The target was an ABM domain-containing protein from Sphingobium, or possibly one domain of it. The binding site spanned a helical surface and the strands beside it, mixing hydrophobic side chains with charged ones. The binder was a 126-residue nanobody.

Target sequence: MAEDMILIDVALTTTEANRGALVSLLGQTVAGSEAEPGCATYRATVALDDPLKFHILELWESESAYLAHCKGAPLARFLEQLPGCGTIVSINRRTGPFQPYEKKA

Starting nanobody: QVQLVESGGGSVQAGGSLRLSCAASGNTLYIRLIGWFRQAPGKEREGVAALDLRDGSTYYADSVKGRFTVSLDNAKNTVYLQMNSLKPEDTALYYCAAQYSWVSPNFNREDNYAYWGQGTQVTVSA

Predicted complex (target, then binder):
């Protein structure tokens, strides 16, 4: 049986003074996390209307892949360094089969 | 990083009591569930009890319900497992473990726990 995928949306905020440090930390976190087994998507984005508002979008192929990420070094380092440059505002989790959109004739 | 250190293990006669401690240190901001597991010789490690740090909810395995109680000392960042009416079958190496707040909670599933202590031995004589 195919496992449900896990979709995660992390909302973050920063300050003007700390924004550069957060961007650097997010870059390192994305690079480490997207290399982990079962990671389908790991992206950091910034809002067009608020340069201090960021999101991390994650898609994991299975719950076991996501749980392994939760024990991994990229997340551990991110959480250790984050208080110096930003704040998590919310984390939203969805589960489901999540298929790529393919337009059919 | 989170570090968990258990203490309070020892030997006791059946019917006796022990209190285990799990001291948490490091970046605990994102920890929600502190759980206790045990592993008897030759057996799989099993979930015993857990405490939700956000709302104080408690969870217990059926085999310990009514005999074991989890509690929190916020001032010391320490979770306790009070074990009363101990039986020889409670003999095991006891571990504390921690889950992040964004993991779907299941108190007795080992995979859900990111951090583990070293374990403390409890021995209950007949």
């Amino acid at each position: 049986m195919a496992e449900d995928m896990i979709l995660i949306d992390v909302a973050l905020t920063t300050t003007e003074a700390n924004r550069g440090a957060l961007v650097s930390l997010l870059g390192q976190t994305v690079a480490g996390s997207e290399a982990e087994p079962g990671c389908a998507t790991y992206r950091a984005t910034v809002a067009l209307d608020d340069p201090l508002k960021f999101h991390i979008l994650e898609l994991w192929e299975s719950e076991s892949a996501y749980l392994a990420h939760c024990k991994g070094a990229p997340l551990a380092r991110f959480l250790e360094q984050l208080p110096g440059c930003g704040t998590i505002v919310s984390i939203n989790r969805r589960t489901g089969p999540f298929q790529p959109y393919e337009k059919k004739a | 990083q989170v570090q968990l250190v258990e203490s309070g293990g020892g030997s006791v006669q059946a019917g006796g009591s022990l209190r285990l401690s799990c001291a948490a240190s490091g970046n605990t901001l994102y920890i929600r569930l502190i759980g206790w597991f045990r592993q008897a010789p030759g057996k799989e490690r099993e979930g015993v009890a857990a405490l939700d740090l956000r709302d104080g909810s408690t969870y217990y395995a059926d085999s310990v319900k009514g005999r074991f109680t989890v509690s929190l000392d916020n001032a010391k960042n320490t979770v306790y497992l009070q074990m009363n009416s101990l039986k020889p079958e409670d003999t095991a190496l006891y571990y504390c473990a921690a889950q992040y707040s964004w993991v779907s909670p299941n108190f007795n599933r080992e995979d859900n726990y990111a951090y583990w202590g070293q374990g403390t031995q409890v021995t209950v004589s007949a």

Every structure and outcome here came from a computer prediction, and none was measured in a lab. Each round changed the baseline, the best design up to that point, and was compared with it. Numbering is sequential along each chain, with no antibody scheme. The target residues discussed lie between positions 63 and 93, and all others belong to the nanobody.

## Round 1: Y30V+R109G

In the starting design, Y30 in the nanobody's CDR1 loop rested against the target's L79 and I88, while R109 in CDR3 formed a salt bridge with E63. Bearing Y30V+R109G, the nanobody was predicted to bind much less strongly.

It could no longer be placed reliably on the target. Both changes shortened a contacting side chain, and either could have been responsible.

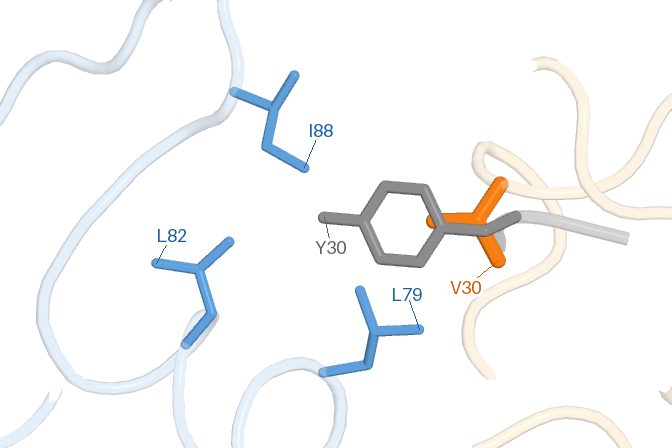
Y30V near the target's L79, L82 and I88, with the old side chain in gray, the new one in orange and target residues in blue. Dashes in these pictures mark polar contacts in a single prediction; the description keeps to bonds found in a majority of the models.

## Round 2: Y100D+R109K+D111P+Y113G

In CDR3, Y100 lay against the target's C70 and L79, and R109 paired with E63. D111 held K71 through a salt bridge and a backbone hydrogen bond, and Y113 grazed that same lysine. Predicted binding fell far below the baseline.

No trustworthy binding geometry emerged. Aspartate seems a poor match for a hydrophobic patch, and proline restricts the backbone, but the effects could not be separated.

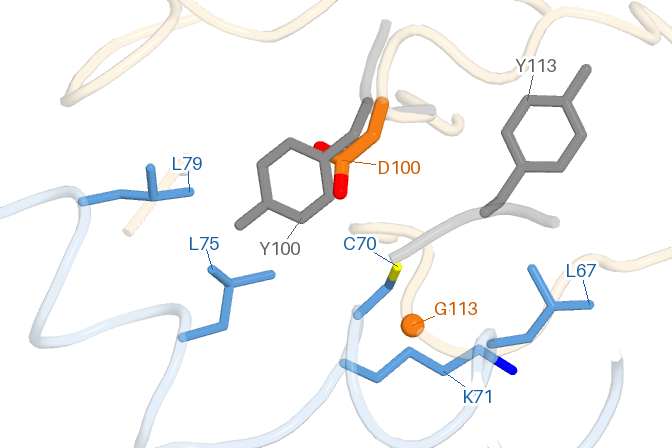
Y100D and Y113G, laid onto the earlier design's pose, near the target's L67, C70, K71, L75 and L79.

## Round 3: S104E

S104 in CDR3 only brushed the target's R93. Placed in the baseline, S104E left predicted binding about where it was, and the serine stayed.

The glutamate made light contact with R93 and E63 but formed no salt bridge. Any attraction to the arginine may have been offset by the acidic neighbor.

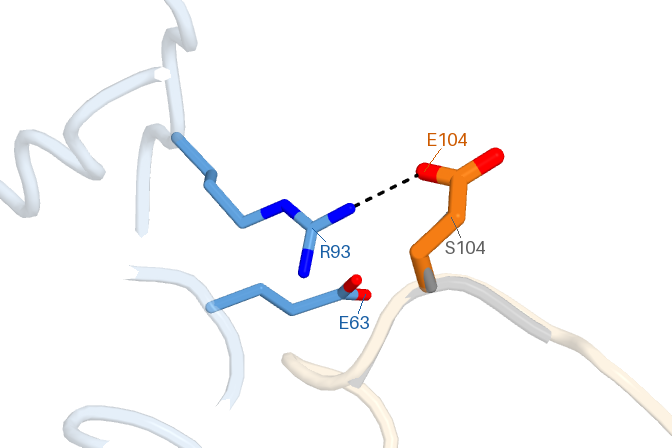
S104E beside the target's E63 and R93.

## Round 4: Y30E+Y100W

Both tyrosines touched the target's L79, with Y30 also reaching I88 and Y100 reaching C70. The variant was expected to engage the target far less tightly than the baseline.

Its position on the target was uncertain. A charge beside hydrophobic residues or an oversized ring at 100 could each explain the loss.

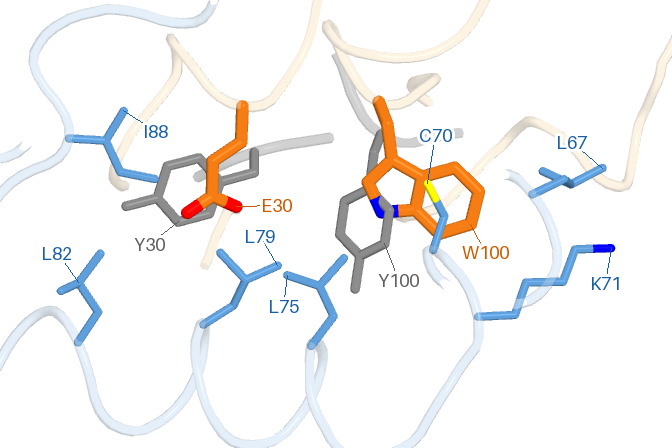
Y100W and Y30E with the target's L67, C70, K71, L75, L79, L82 and I88.

## Round 5: V103I+S104P

In CDR3, V103 sat against the target's L67, and S104 skimmed R93. With both changes, the nanobody was predicted to bind more strongly, and this became the baseline.

I103 lightly touched Y66, L67 and C70, while P104 settled against R93. The neighboring W102 gained a hydrogen bond to the target's Y66. Proline may have steadied the loop in a useful shape, although neither change was tested alone.

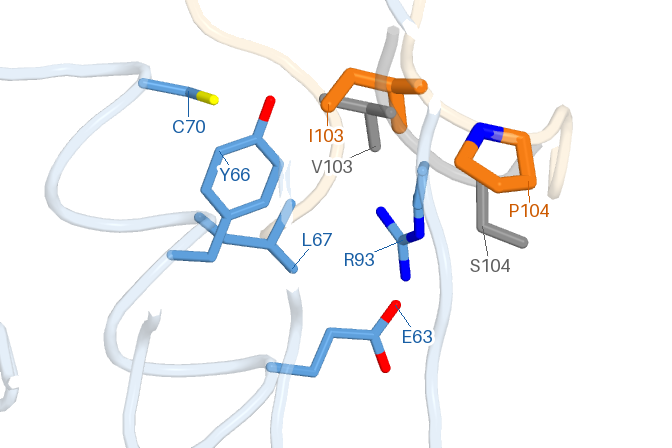
V103I and S104P among the target's E63, Y66, L67, C70 and R93.

## Round 6: Y100F

Y100F removed just the hydroxyl from the ring lying against the target's C70 and L79. Modelled binding moved downward, and the tyrosine was retained.

F100 kept both contacts, but a hydrogen bond from the backbone of the nanobody's Q1 to the target's E80 disappeared. The hydroxyl appeared to matter, though the local contacts did not explain why.

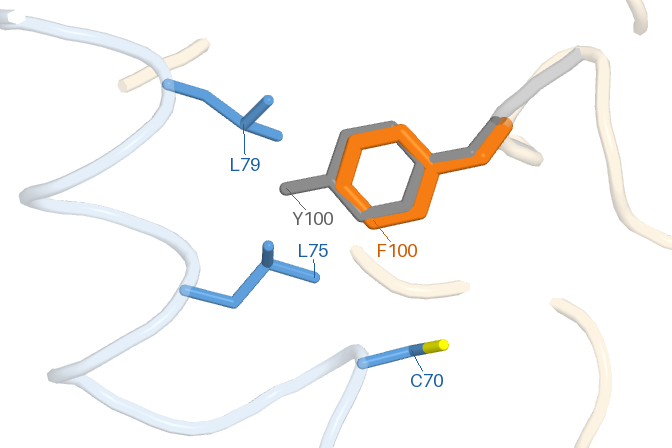
Y100F beside the target's C70, L75 and L79.

## Round 7: Y100F+P104L

Here Y100, against the target's C70 and L79, changed together with P104, against R93. The pair shifted predicted binding unfavorably.

F100 again kept its contacts, and Q1 again lost its bond to E80. L104 only grazed R93. Since Y100F had been a setback on its own, the leucine's share was unclear.

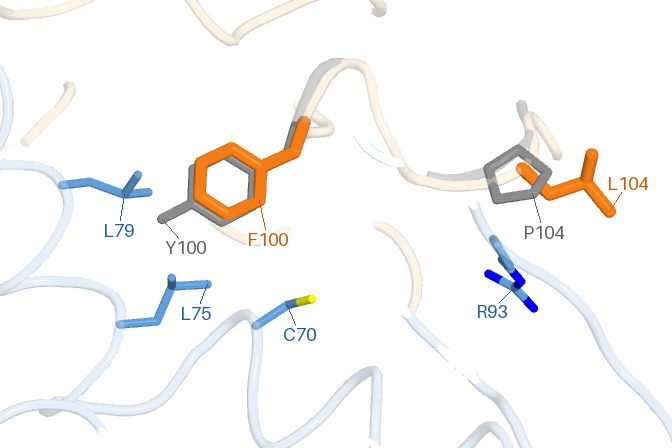
Y100F and P104L with the target's C70, L75, L79 and R93.

## Round 8: I103Y

I103 made glancing contact with the target's Y66, L67 and C70. With tyrosine there, the nanobody was expected to hold the target far less tightly.

The prediction gave no dependable arrangement of the two proteins. As this was the only change, the likely reading was that the space against the helix could not take a large aromatic ring.

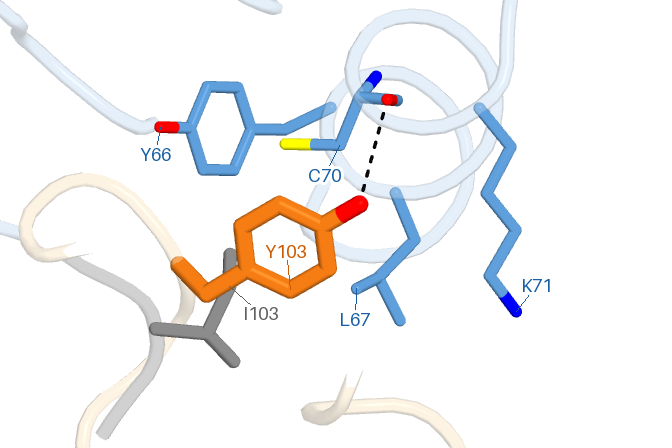
I103Y near the target's Y66, L67, C70 and K71.

## Round 9: Y30F+Y100R

These changes replaced the tyrosines sharing the target's L79, Y30 on the I88 side and Y100 on the C70 side. The resulting nanobody was predicted to bind much more weakly.

It found no well-defined position. Putting a charged arginine on a hydrophobic patch was the more drastic change and the likelier cause.

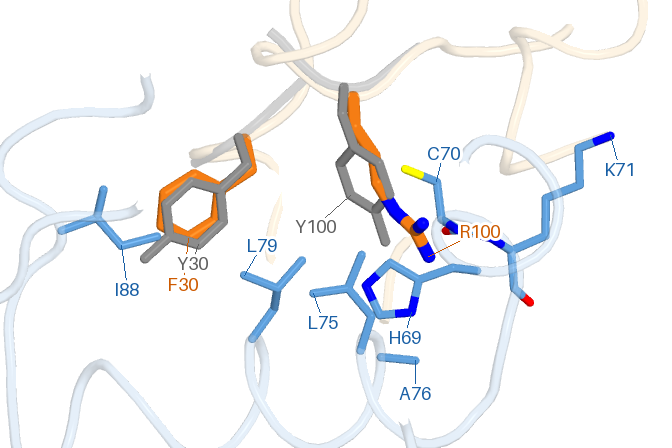
Y30F and Y100R, laid onto the earlier design's pose, near the target's H69, C70, K71, L75, A76, L79 and I88.

## Round 10: I103V+P104A+R109N+A114S

Within CDR3, I103 brushed the target's Y66, L67 and C70, P104 leaned on R93, R109 paired with E63, and A114 skimmed C70 and K71. Computed binding dropped below the baseline.

V103 contacted L67 and C70, S114 hydrogen-bonded to the backbone of C70, and the nanobody's N112 closed in on L67. However, A104 only grazed E63 and R93, N109 had no lasting contact, and W102 lost its bond to Y66. Giving up the proline may have loosened the loop.

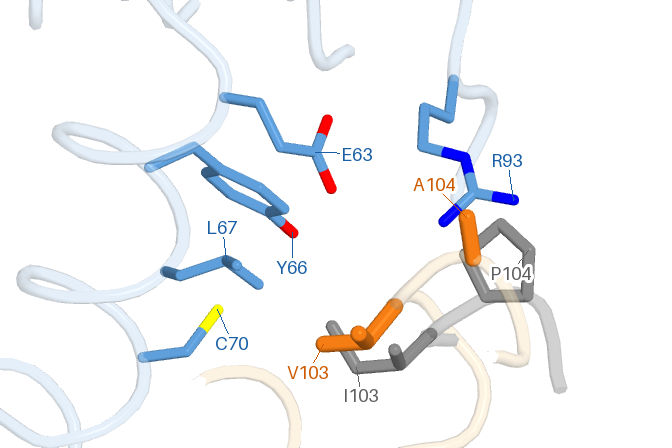
I103V and P104A among the target's E63, Y66, L67, C70 and R93.

## Round 11: N27Y+Y30F+P104I+A114R

In CDR1, N27 hydrogen-bonded to the backbone of the target's L79, and Y30 covered L79 and I88. In CDR3, P104 met R93, and A114 lay just within reach of C70 and K71. Together, the changes shifted predicted binding sharply downward.

No reliable complex emerged. Possible causes included losing the asparagine's bond, losing the proline, and putting an arginine beside the positive K71.

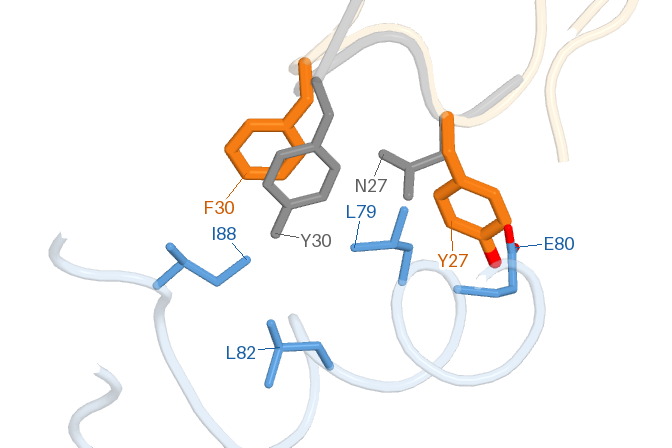
N27Y and Y30F, laid onto the earlier design's pose, near the target's L79, E80, L82 and I88.

## Round 12: Y30W+P104R+D111N+N112V

Y30 touched the target's L79 and I88, P104 touched R93, D111 bonded to K71, and N112 brushed L67. The variant was expected to engage far less tightly than the baseline.

W30 kept the tyrosine's contacts, and N111 and V112 both rested on L67. N111 retained the backbone bond to K71, with another hydrogen bond replacing the salt bridge. R104 made no steady contact and may have been repelled by R93, but the contacts did not clearly account for so large a loss.

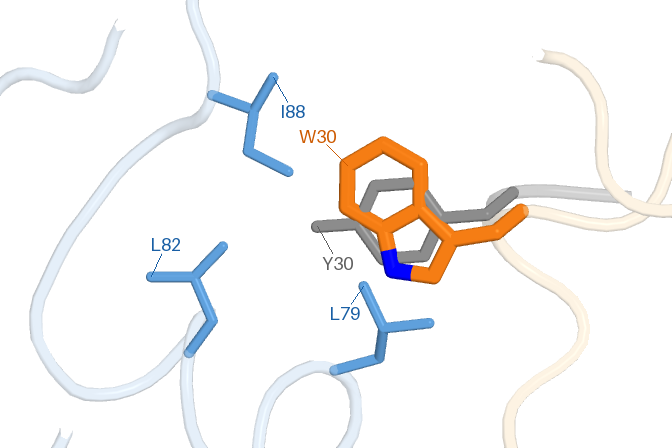
Y30W beside the target's L79, L82 and I88.

## Round 13: N27R+D111L

Both original residues made polar contacts, N27 with the backbone of the target's L79 and D111 with K71. With these replacements, predicted binding was much weaker.

The nanobody's placement became uncertain. Leucine cannot pair with a lysine's charge, and arginine may have been too long to reproduce the asparagine's bond.

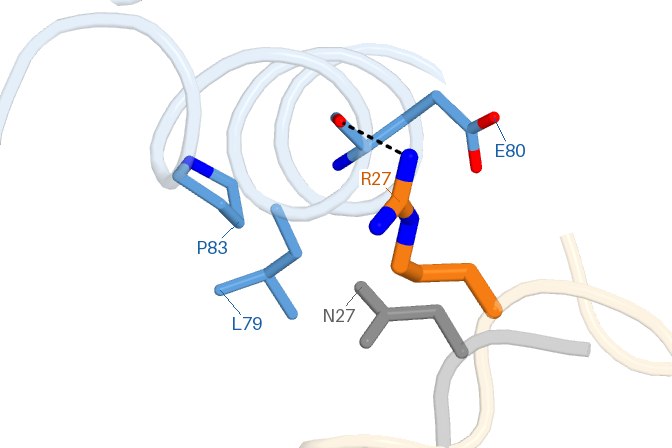
N27R near the target's L79, E80 and P83.

## Round 14: N112Y

N112 in CDR3 made only slight contact with the target's L67. With tyrosine in its place, modelled binding moved upward, and N112Y joined the baseline.

Y112 lay against L67 and E63 and hydrogen-bonded to E63. Tyrosine probably suited this mixed surface by offering a ring to the leucine and a hydroxyl to the glutamate. The gain came even though D111 lost its salt bridge to K71.

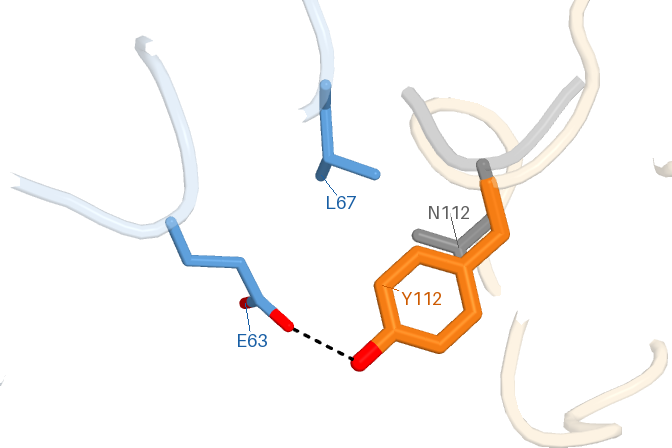
N112Y beside the target's E63 and L67.

## Round 15: Y30F+S101W+W102F+A114S

Y30 touched the target's L79 and I88, while S101 in CDR3 had no consistent partner. W102 covered L79 and I91 and hydrogen-bonded to Y66, and A114 skimmed C70 and K71. The set shifted predicted binding favorably, and all four changes were carried forward.

W101 reached I88 and I91 on the strands, while F30 now met L79 and P83. F102 lacked the bond to Y66 but contacted L75, L79 and I91. S114 bonded to the backbone of C70 and rested against K71. Elsewhere, the nanobody's L29 met P83, and I103 settled onto L67 and C70.

Fuller coverage of the hydrophobic surface was a plausible reason, though no single change could be credited. Y30F and A114S had both appeared in losing variants, so those losses had not ruled them out.

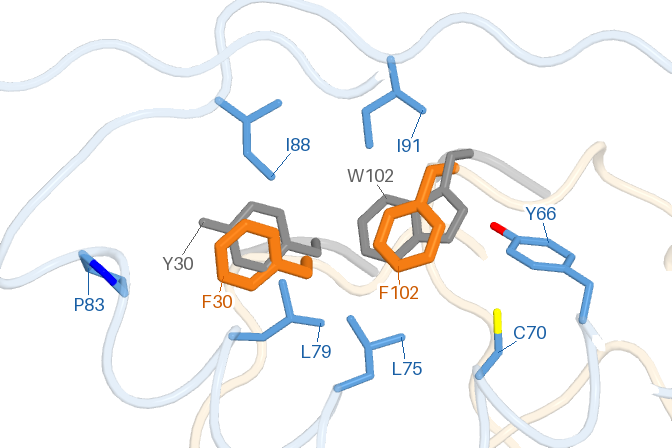
W102F and Y30F with the target's Y66, C70, L75, L79, P83, I88 and I91.

## Round 16: I103V+R109N

I103 now sat against the target's L67 and C70, and R109 still paired with E63. The variant was expected to engage more tightly and became the baseline.

V103 kept only C70, and N109 had no stable contact. D111 regained its salt bridge to K71, while L29 lost touch with P83, D111 with L67, and Y112 no longer lay against E63, though their hydrogen bond remained. These shifts did not clearly explain the gain. Both changes had been part of the round 10 loss, so their value may have depended on their neighbors, now including P104 and Y112.

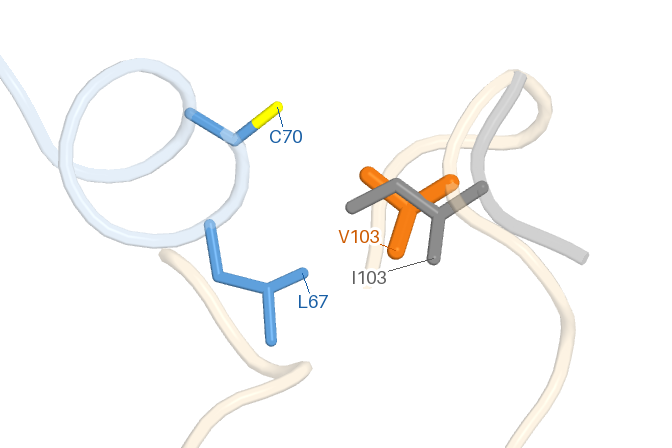
I103V beside the target's L67 and C70.

## Round 17: F102L+Y115L

In CDR3, F102 covered the target's L75, L79 and I91, and Y115 grazed A76. With leucine at both positions, the nanobody was predicted to bind less strongly.

L102 kept those contacts and added backbone hydrogen bonds to Y66 and R93. W101's backbone also bonded to R93, and V103 met Y66. But L115 lost steady contact, N27 lost its bond to L79, Y100 left C70, and P104 left R93. The loop seemed to have reseated at the expense of established contacts.

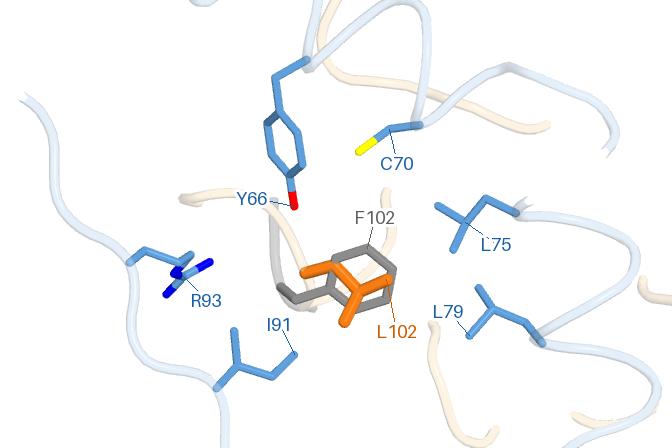
F102L among the target's Y66, C70, L75, L79, I91 and R93.

## Round 18: Y100T+V103P

Y100 spanned the target's C70, L75 and L79, and V103 touched C70. Computed binding moved downward, leaving the baseline unchanged.

P103 kept C70, but T100 reached only L79. W101 gained a backbone bond to R93 while losing I88 and I91. In CDR1, L29 met P83 and F30 met L82. Those additions apparently could not offset the lost aromatic coverage.

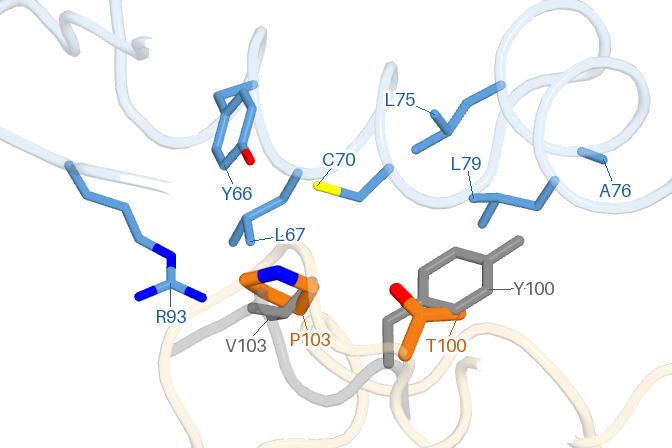
Y100T and V103P with the target's Y66, L67, C70, L75, A76, L79 and R93.

## What the target wants

The best design came from round 16. It had a confidently modelled interface and was predicted to bind far better than the start. It carried Y30F+S101W+W102F+S104P+R109N+N112Y+A114S, with position 103 back at valine.

Final nanobody: QVQLVESGGGSVQAGGSLRLSCAASGNTLFIRLIGWFRQAPGKEREGVAALDLRDGSTYYADSVKGRFTVSLDNAKNTVYLQMNSLKPEDTALYYCAAQYWFVPPNFNNEDYYSYWGQGTQVTVSA

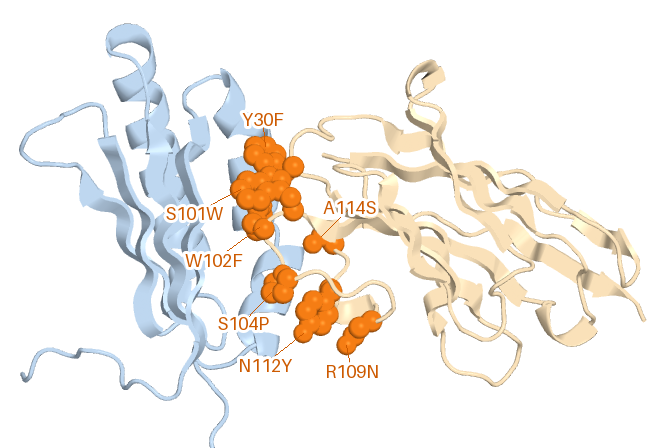
The final complex, with the target in pale blue, the nanobody in pale orange and side chains that differ from the start as orange spheres.

The predictions favor aromatic side chains over the target's hydrophobic center: Y100 on C70, L75 and L79, W101 on I88 and I91, F102 on L75, L79 and I91, and F30 on L79 and P83. Position 100 looks especially particular, since every variant lacking its tyrosine fared worse, even with phenylalanine alone. Next along the loop, they favor a compact valine or isoleucine at 103 near C70, and proline at 104 against R93.

Around the edge, the favored design makes polar contacts: N27 to the backbone of L79, Q1's backbone to E80, D111 to K71, and S114 to the backbone of C70. Tyrosine at 112, serving both E63 and L67, gave the only predicted gain traceable to a single change. The salt bridge from R109 was dispensable in the final setting.

The predictions argue most directly against a large ring at 103 and against replacing Y100. More tentatively, because these came in combinations, they discourage charges at 30 or 100, shrinking F102, and replacing N27, P104 or D111.